The surface we are covering lies on a bacterial 2Fe-2S ferredoxin-type domain. It runs from a cysteine-bearing loop, across an exposed methionine and a tyrosine, to an acidic rim that includes the end of the chain. The binder is a 66-residue minibinder that lays two helices over it. Every structure and effect you will hear about is computed rather than measured, so real binding may differ.

Here is the target: MTELDARVDAELETQSQAAEDQSPGAITIHLDGSTASVPPKPGETLLDSARRAGLGPPFSCEAGNCGTCMALLTEGRATMRTNDALTEDEVDEGYVLTCQAVPDTPTVTVTYDE

And here is the starting binder: PSEKKIKFIKKLSKLYERMQDKIDEVLEEAKDAENDPEKAEVLKKMYEDLVEQQKNLKKFLLRRLQ

Folding the sequences together gives this model.
């Protein structure tokens, strides 16, 4: 590998590793102007990920029927176990109930700040 | 505030209204259950839970406004 090729590969590896290393998980949450990331846990909801990240996410019913935990999904995909609060149009726009939403992709970003 | 933030706040307001509609429905059903104590107790618990949930939704809505 030439010296230039090694630098490019290291830059790409560093950027990829830096994203994972400096963002210690694939679940990123924006709340009240703060951003935190945690590694995903299998079966963990986005709300619980936000709690584990040290944020104070909004919640109430945690059953999918009040909508207090609503956030906008901006990266990745997640499936809601139950959704009795959001309309089909709201889900199509990217809104999720974080108390019910479990990541389907290794990287997910949600924001409560929009 | 940004257009996106206004849209998000409007979504929370719609949720608040939908929850009020649900509370109103539970109250109407409770009137019909005056002579059914088991049903009345279930509806009372439901009402209390919905009111608490709506109060918490309002807190979050106000948090977004301030």
């Amino acid at each position: 590998m030439t010296e230039l090729d090694a630098r490019v590969d290291a830059e790409l590896e560093t950027q990829s590793q830096a994203a994972e290393d400096q963002s210690p998980g694939a679940i990123t949450i924006h709340l009240d102007g703060s951003t935190a990331s945690v590694p995903p846990k299998p079966g963990e909801t986005l709300l619980d990920s936000a709690r584990r990240a040290g944020l104070g996410p909004p919640f109430s019913c945690e059953a999918g029927n009040c909508g207090t935990c609503m956030a906008l999904l901006t990266e990745g995909r997640a499936t809601m176990r139950t959704n009795d609060a959001l309309t089909e149009d709201e889900v199509d726009e990217g809104y999720v109930l974080t108390c019910q939403a479990v990541p389907d992709t290794p990287t997910v970003t949600v924001t409560y700040d929009e | 505030p940004s257009e996106k933030k206004i849209k998000f706040i409007k979504k929370l307001s719609k949720l608040y209204e939908r929850m009020q509609d649900k509370i109103d429905e539970v109250l109407e059903e409770a009137k019909d259950a005056e002579n059914d104590p088991e049903k009345a107790e279930v509806l009372k618990k439901m009402y209390e839970d919905l009111v608490e949930q709506q109060k918490n939704l309002k807190k979050f809505l106000l948090r977004r406004l301030q």

On the binder's first helix, F8, K11, L12 and L15 surround the target's M70, while K7, K11 and R18 form salt bridges with the target's E90 or E93. The second helix lies along the target's P58, S60, C61, C66 and T68, and ends with arginines that reach its D32 and D113. Every replacement is in the binder, and each variant is compared with the running best, initially this starting design.

We begin with R18T, and the predicted effect on binding is unfavorable. On the first helix, R18 hydrogen-bonds to the backbone of the target's A85 and pairs with its E90. Threonine is short and uncharged, so it probably can do neither, and the variant cannot be placed reliably on the target. We keep arginine.

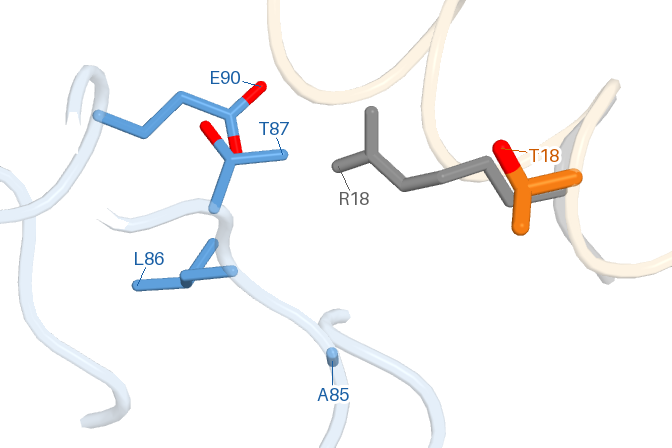
R18T laid onto the earlier pose near the target's A85, L86, T87 and E90, with the old side chain gray, the new one orange and target residues blue. Here and below, any dashes link polar atoms that lie close in one sampled model; the text goes by what most predictions agree on, which may be fewer bonds.

The short version for F8D, R63Q and R64P together: likely worse binding. F8 rests against the target's M70, A71, Y95, Y112 and E114; both arginines pair with its D32, and R64 also engages D113 and the backbone of Y112. The variant has no dependable binding position. A charge in a hydrophobic patch, lost salt bridges and a proline in a helix could each contribute, and we cannot separate them.

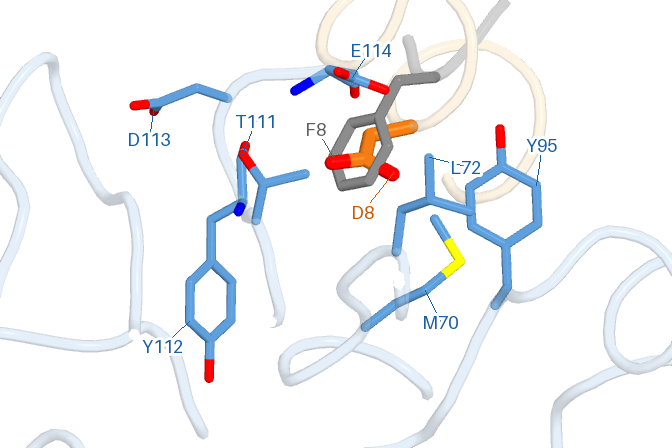
F8D laid onto the earlier pose, near the target's M70, Y95, Y112 and E114.

In the modelled complex, F60L is an affinity-enhancing change. On the second helix, phenylalanine lies against the target's P58 and Y112; leucine keeps P58 and meets T68 instead. Elsewhere, the binder's K22 gains hydrogen bonds to the backbone of the target's N65 and D84, although F8 leaves Y112 and R63 loses its salt bridge. The smaller side chain may let the helices settle more comfortably. This becomes the running best.

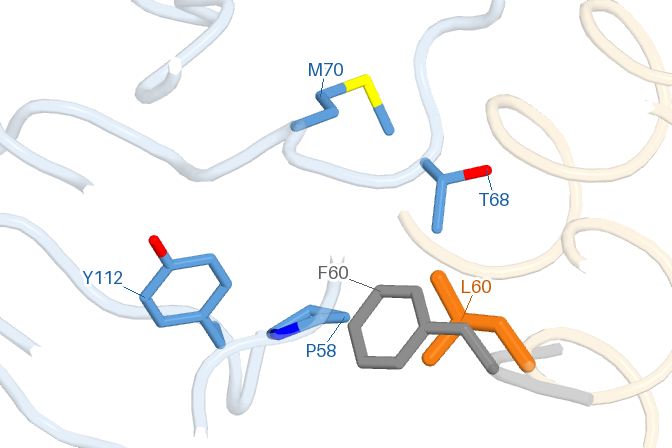
F60L beside the target's P58, T68, M70 and Y112.

For R64A, the computed call is strongly unfavorable. In the running best, R64 leans on the target's Y112 and hydrogen-bonds to its backbone. Alanine has neither the reach nor the side-chain donors for that, and the complex becomes uncertain. I infer that arginine secures this end of the second helix, and it stays.

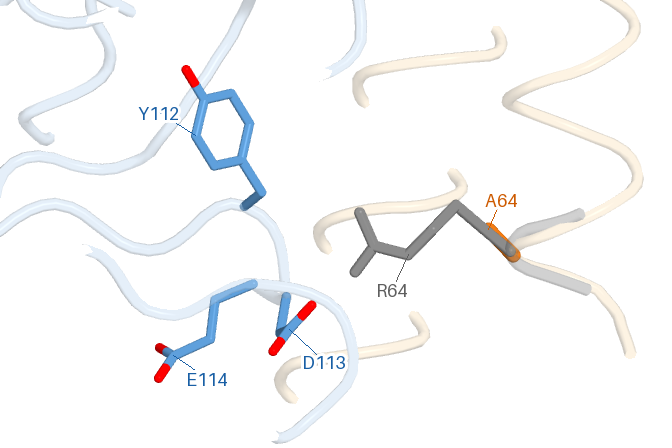
R64A near the target's Y112, D113 and E114.

Now K11H, in short: likely no change in binding. Lysine lies across the target's M70, E90 and Y95 and forms a salt bridge with E93. Histidine covers the same residues and hydrogen-bonds to both glutamates, while the binder's L15 picks up the target's L86. It looks like an even trade, and lysine remains.

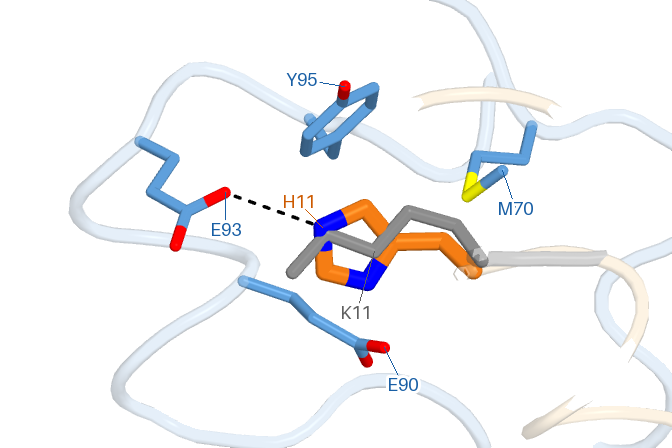
K11H among the target's M70, E90, E93 and Y95.

L57H is predicted to enhance affinity by a large margin. Leucine, on the second helix, simply rests against the target's T68, whereas histidine hydrogen-bonds to it. Threonine offers a hydroxyl as well as a methyl group, so a polar partner makes chemical sense. The binder's L15 also gains the target's L86, and its Q53 trades the target's C66 for S60, so the benefit may be partly indirect. We carry H57 forward.

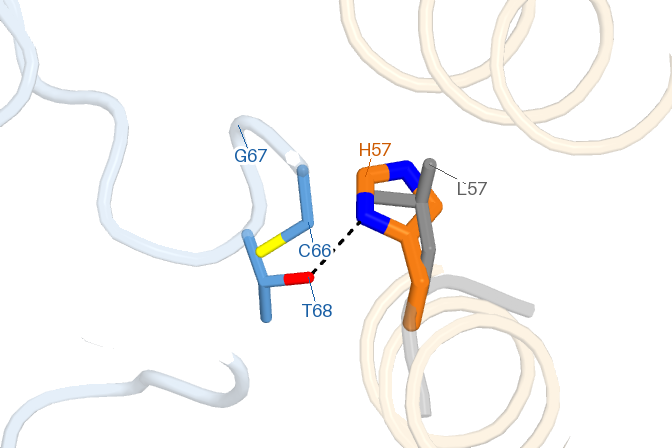
L57H beside the target's C66, G67 and T68.

When we evaluate R63K, the prediction is neutral. Near the end of the second helix, R63 now has no lasting contact with the target, and lysine forms a salt bridge with the target's D32. An exposed ion pair may be worth little when water competes for both charges. The running best is unchanged.

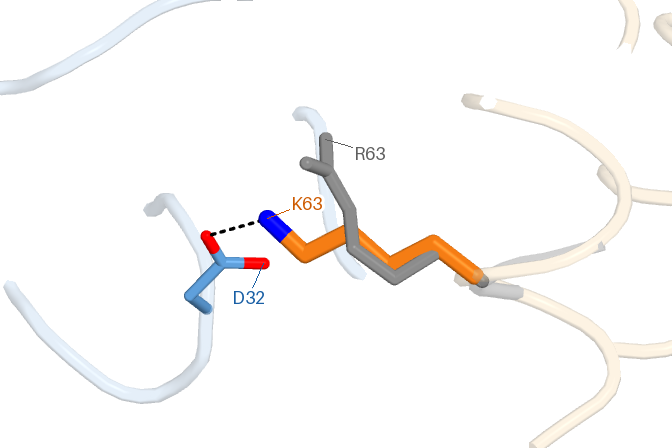
R63K and the target's D32.

The short version for L12M: likely much worse binding. The binder's L12 sits against the target's M70, and methionine fails to hold that contact. The binder's F8 also loses the target's A71 and Y95, and K5 loses E114. New links from the binder's K4 to E114 and its N56 to the backbone of the target's F59 apparently do not compensate. Leucine's particular shape seems to support the surrounding fit, so we keep it.

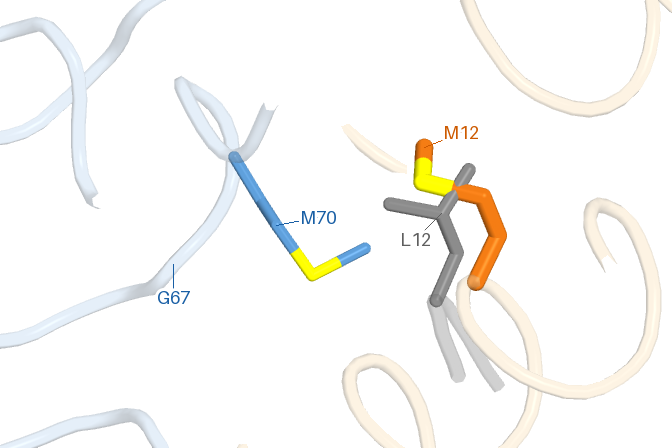
L12M near the target's G67 and M70.

Q53D comes out of the calculation as an affinity-enhancing change. Glutamine touches the target's S60 and C61 in the cysteine-bearing loop. Aspartate keeps both, adds C66 and hydrogen-bonds to S60. The binder's N56 also settles against that serine, though R64 no longer leans on the target's Y112. A short hydrogen-bond acceptor seems to suit this loop, and D53 joins the running best.

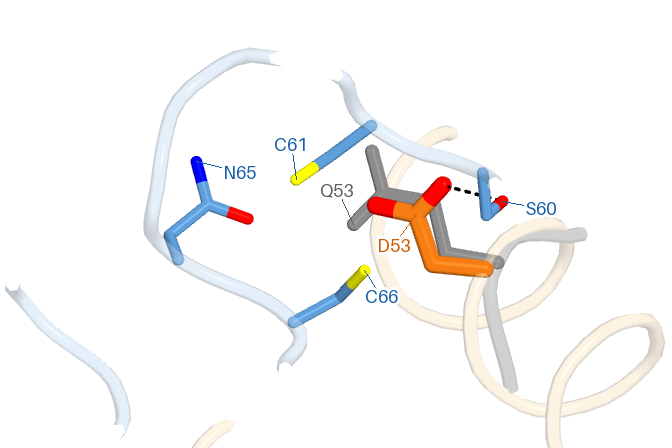
Q53D against the target's S60, C61, N65 and C66.

Taking K7M, F8V and R18Y together, the predicted effect is strongly unfavorable. Position 7 exchanges its salt bridge with the target's E93 for contact with Y95. Valine at 8 keeps the target's M70, Y95 and E114 but misses A71 and Y112, and tyrosine at 18 holds neither A85 nor E90. The binder shifts, with its K11 moving toward the target's A85 and L86 and its L15 leaving M70. Several supports go at once, so no single replacement takes the blame, and none is kept.

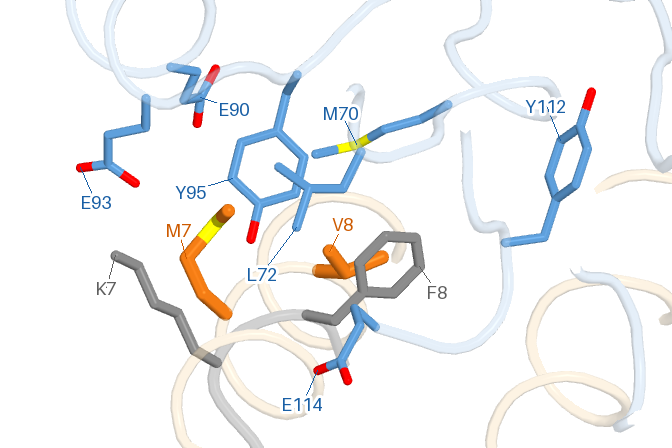
F8V and K7M near the target's M70, E93, Y95 and E114.

For K5N, the forecast is much worse binding. Early in the first helix, K5 lies along the target's terminal E114, which asparagine only grazes. Further along, the binder's K7 and K11 lose their salt bridges to the target's E93 and E90, respectively. A long, positive side chain here may help align the helix with the acidic rim. Lysine stays.

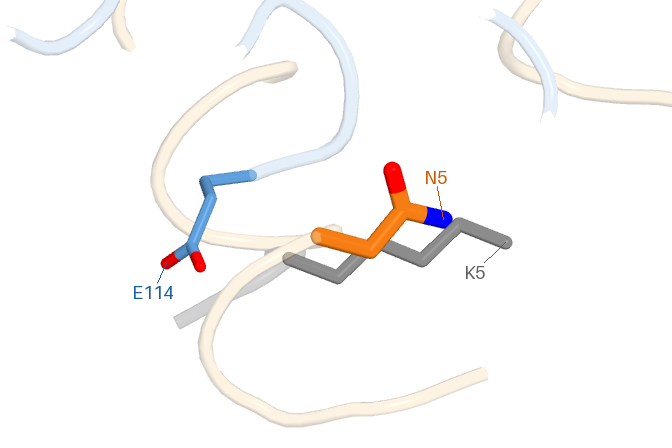
K5N beside the target's E114.

The combination of K4R, L12V and L60F is modelled as sharply affinity-reducing. Arginine at 4 turns a glancing contact with the target's E114 into a salt bridge, and phenylalanine at 60 adds the target's F59 to P58 and T68. But valine at 12 scarcely reaches the target's M70, and the binder's K5, F8 and K11 lose E114, A71 and M70, respectively. Earlier single replacements favor leucine at both 12 and 60, so either change could contribute. We set all three aside.

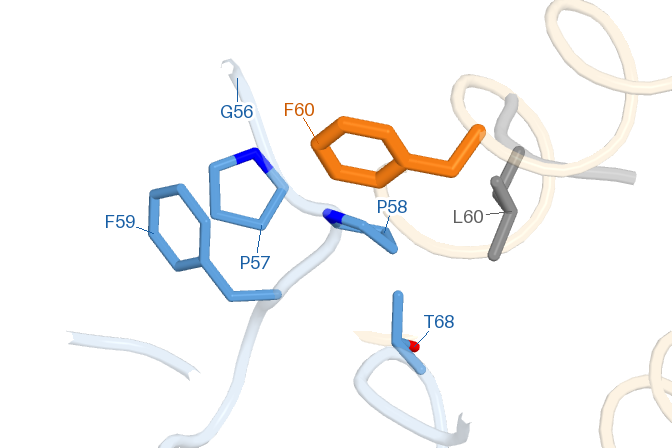
L60F near the target's P58, F59 and T68.

We evaluate L12A, E52R and D53E together, and the computed call is strongly unfavorable. Beforehand, L12 meets the target's M70, E52 just brushes its S60, and D53 fits against S60, C61 and C66. Afterward there is no trustworthy arrangement to inspect. Alanine may leave a gap, and glutamate may be too long for the loop, but neither idea is tested alone. The running best stands.

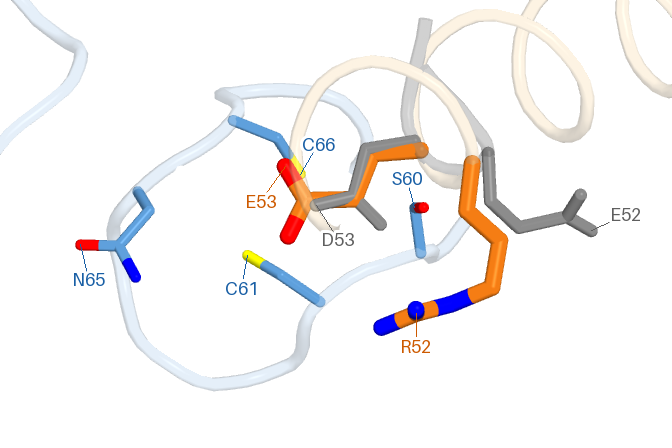
D53E and E52R near the target's S60, C61, N65 and C66.

The short version for K5R, K11V and H57L: likely better binding. Arginine at 5 preserves contact with the target's E114. Valine at 11 gives up the salt bridges to the target's E90 and E93 yet still covers M70, E90 and Y95. Leucine returns at 57, resting on the target's T68 without the hydrogen bond. The binder's K22 engages the target's N65 more fully, and R64 bonds to the backbone of E114, while D53 loses some contact with S60.

All three enter the running best, with the credit shared. Histidine at 57 helped greatly on its own, so we cannot tell whether leucine now helps or is a cost that the other replacements outweigh.

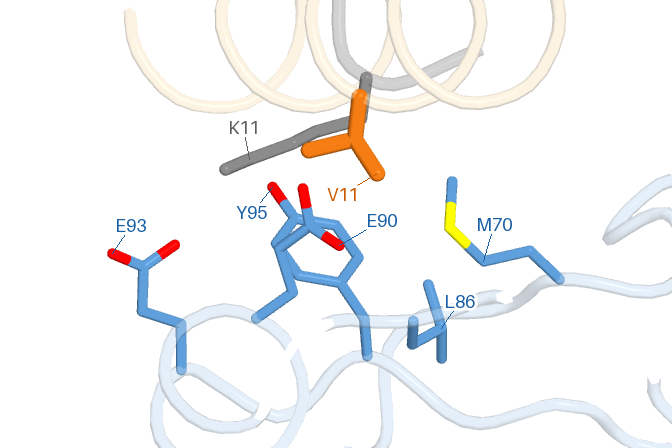
K11V among the target's M70, L86, E90, E93 and Y95.

E17D, V42R and L65A together are expected to be affinity-neutral. These binder positions, 17 on the first helix and the others on the second, make no sustained contact with the target before or after. That probably explains the indifference, and we do not adopt them.

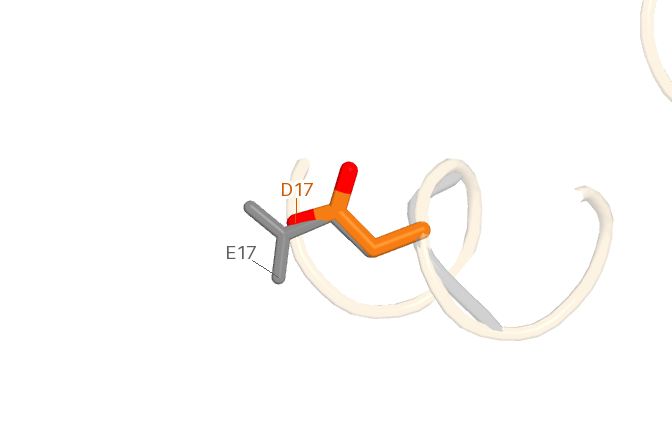
E17D, with no target residue close enough to draw.

For Y47F, the predicted effect on binding is neutral. This removes a hydroxyl on the second helix, where neither ring engages the target. The binder's D53 regains some contact with the target's S60, with no evident benefit. Tyrosine remains.

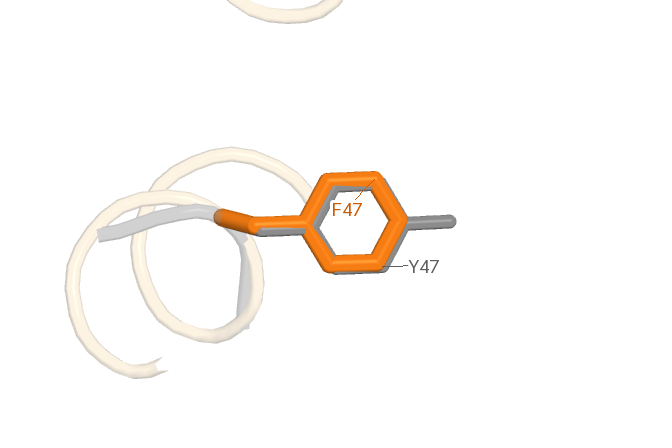
Y47F, with no target residue near enough to show.

Here is R63K on the present running best, in brief: likely no change. Arginine has no steady partner on the target, and lysine again pairs with its D32. The result echoes the earlier one, suggesting that this peripheral salt bridge adds little. We retain arginine.

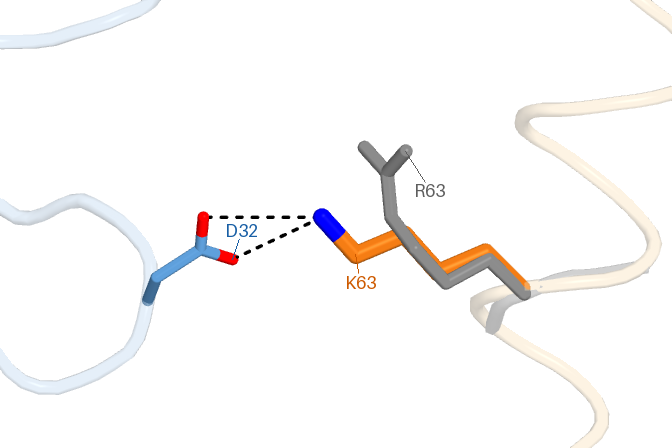
R63K with the target's D32.

In the computed complex, I6M is an affinity-neutral change. Although it sits between the binder's R5 and K7, which both touch the target, neither isoleucine nor methionine holds a contact there. Presumably the turn of the helix points it away. Isoleucine stays.

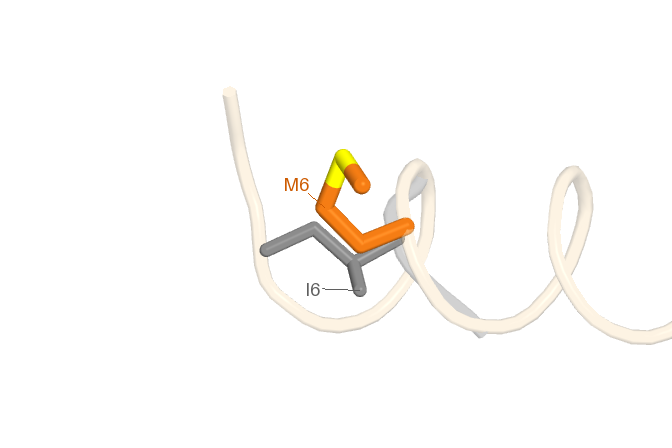
I6M, with no target residue close enough to appear.

The best design overall is therefore the one that comes out of K5R, K11V and H57L. It differs from the start by K5R, K11V, Q53D and F60L, with position 57 back at leucine. It is predicted to bind far better than the start, and its modelled interface is confident.

Its sequence is: PSEKRIKFIKVLSKLYERMQDKIDEVLEEAKDAENDPEKAEVLKKMYEDLVEDQKNLKKLLLRRLQ

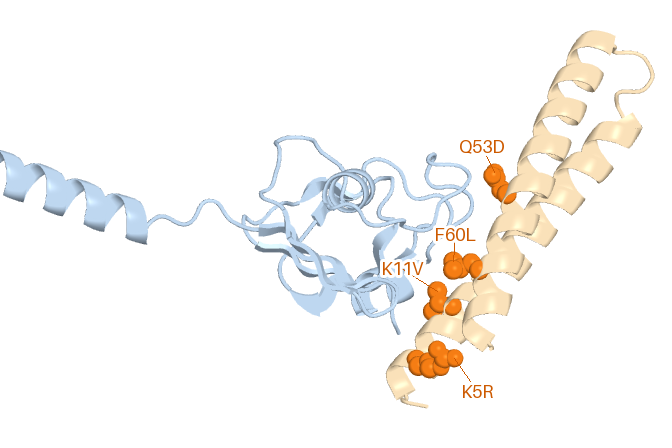
The whole final complex, with the target pale blue, the binder pale orange and side chains that differ from the start as orange spheres.

So what does this target want? The predictions favor a hydrophobic face around its M70, built from the binder's F8, L12 and L15, with leucine's shape especially important at 12. Position 11 covers the same patch and accommodates lysine, histidine or, in combination, valine. Around that face they favor long, positive side chains: lysine or arginine at 5 for the target's E114, and arginine at 18 for its A85 and E90. The binder's K7 and K22 also reach the target's E93 and N65, though neither is tested alone.

On the second helix, the predictions favor aspartate at 53 for the target's S60 and C61, leucine over phenylalanine at 60 for its P58 and T68, and arginine at 64 for the backbone near its chain end. At 57, histidine is favored in the direct comparison, although the best design carries leucine.

They argue against disturbing the fit around the target's M70, and against putting short, uncharged side chains at binder positions 5, 18 or 64. And they suggest little gain from a salt bridge to the target's D32 through position 63, or from replacements that never reach the target.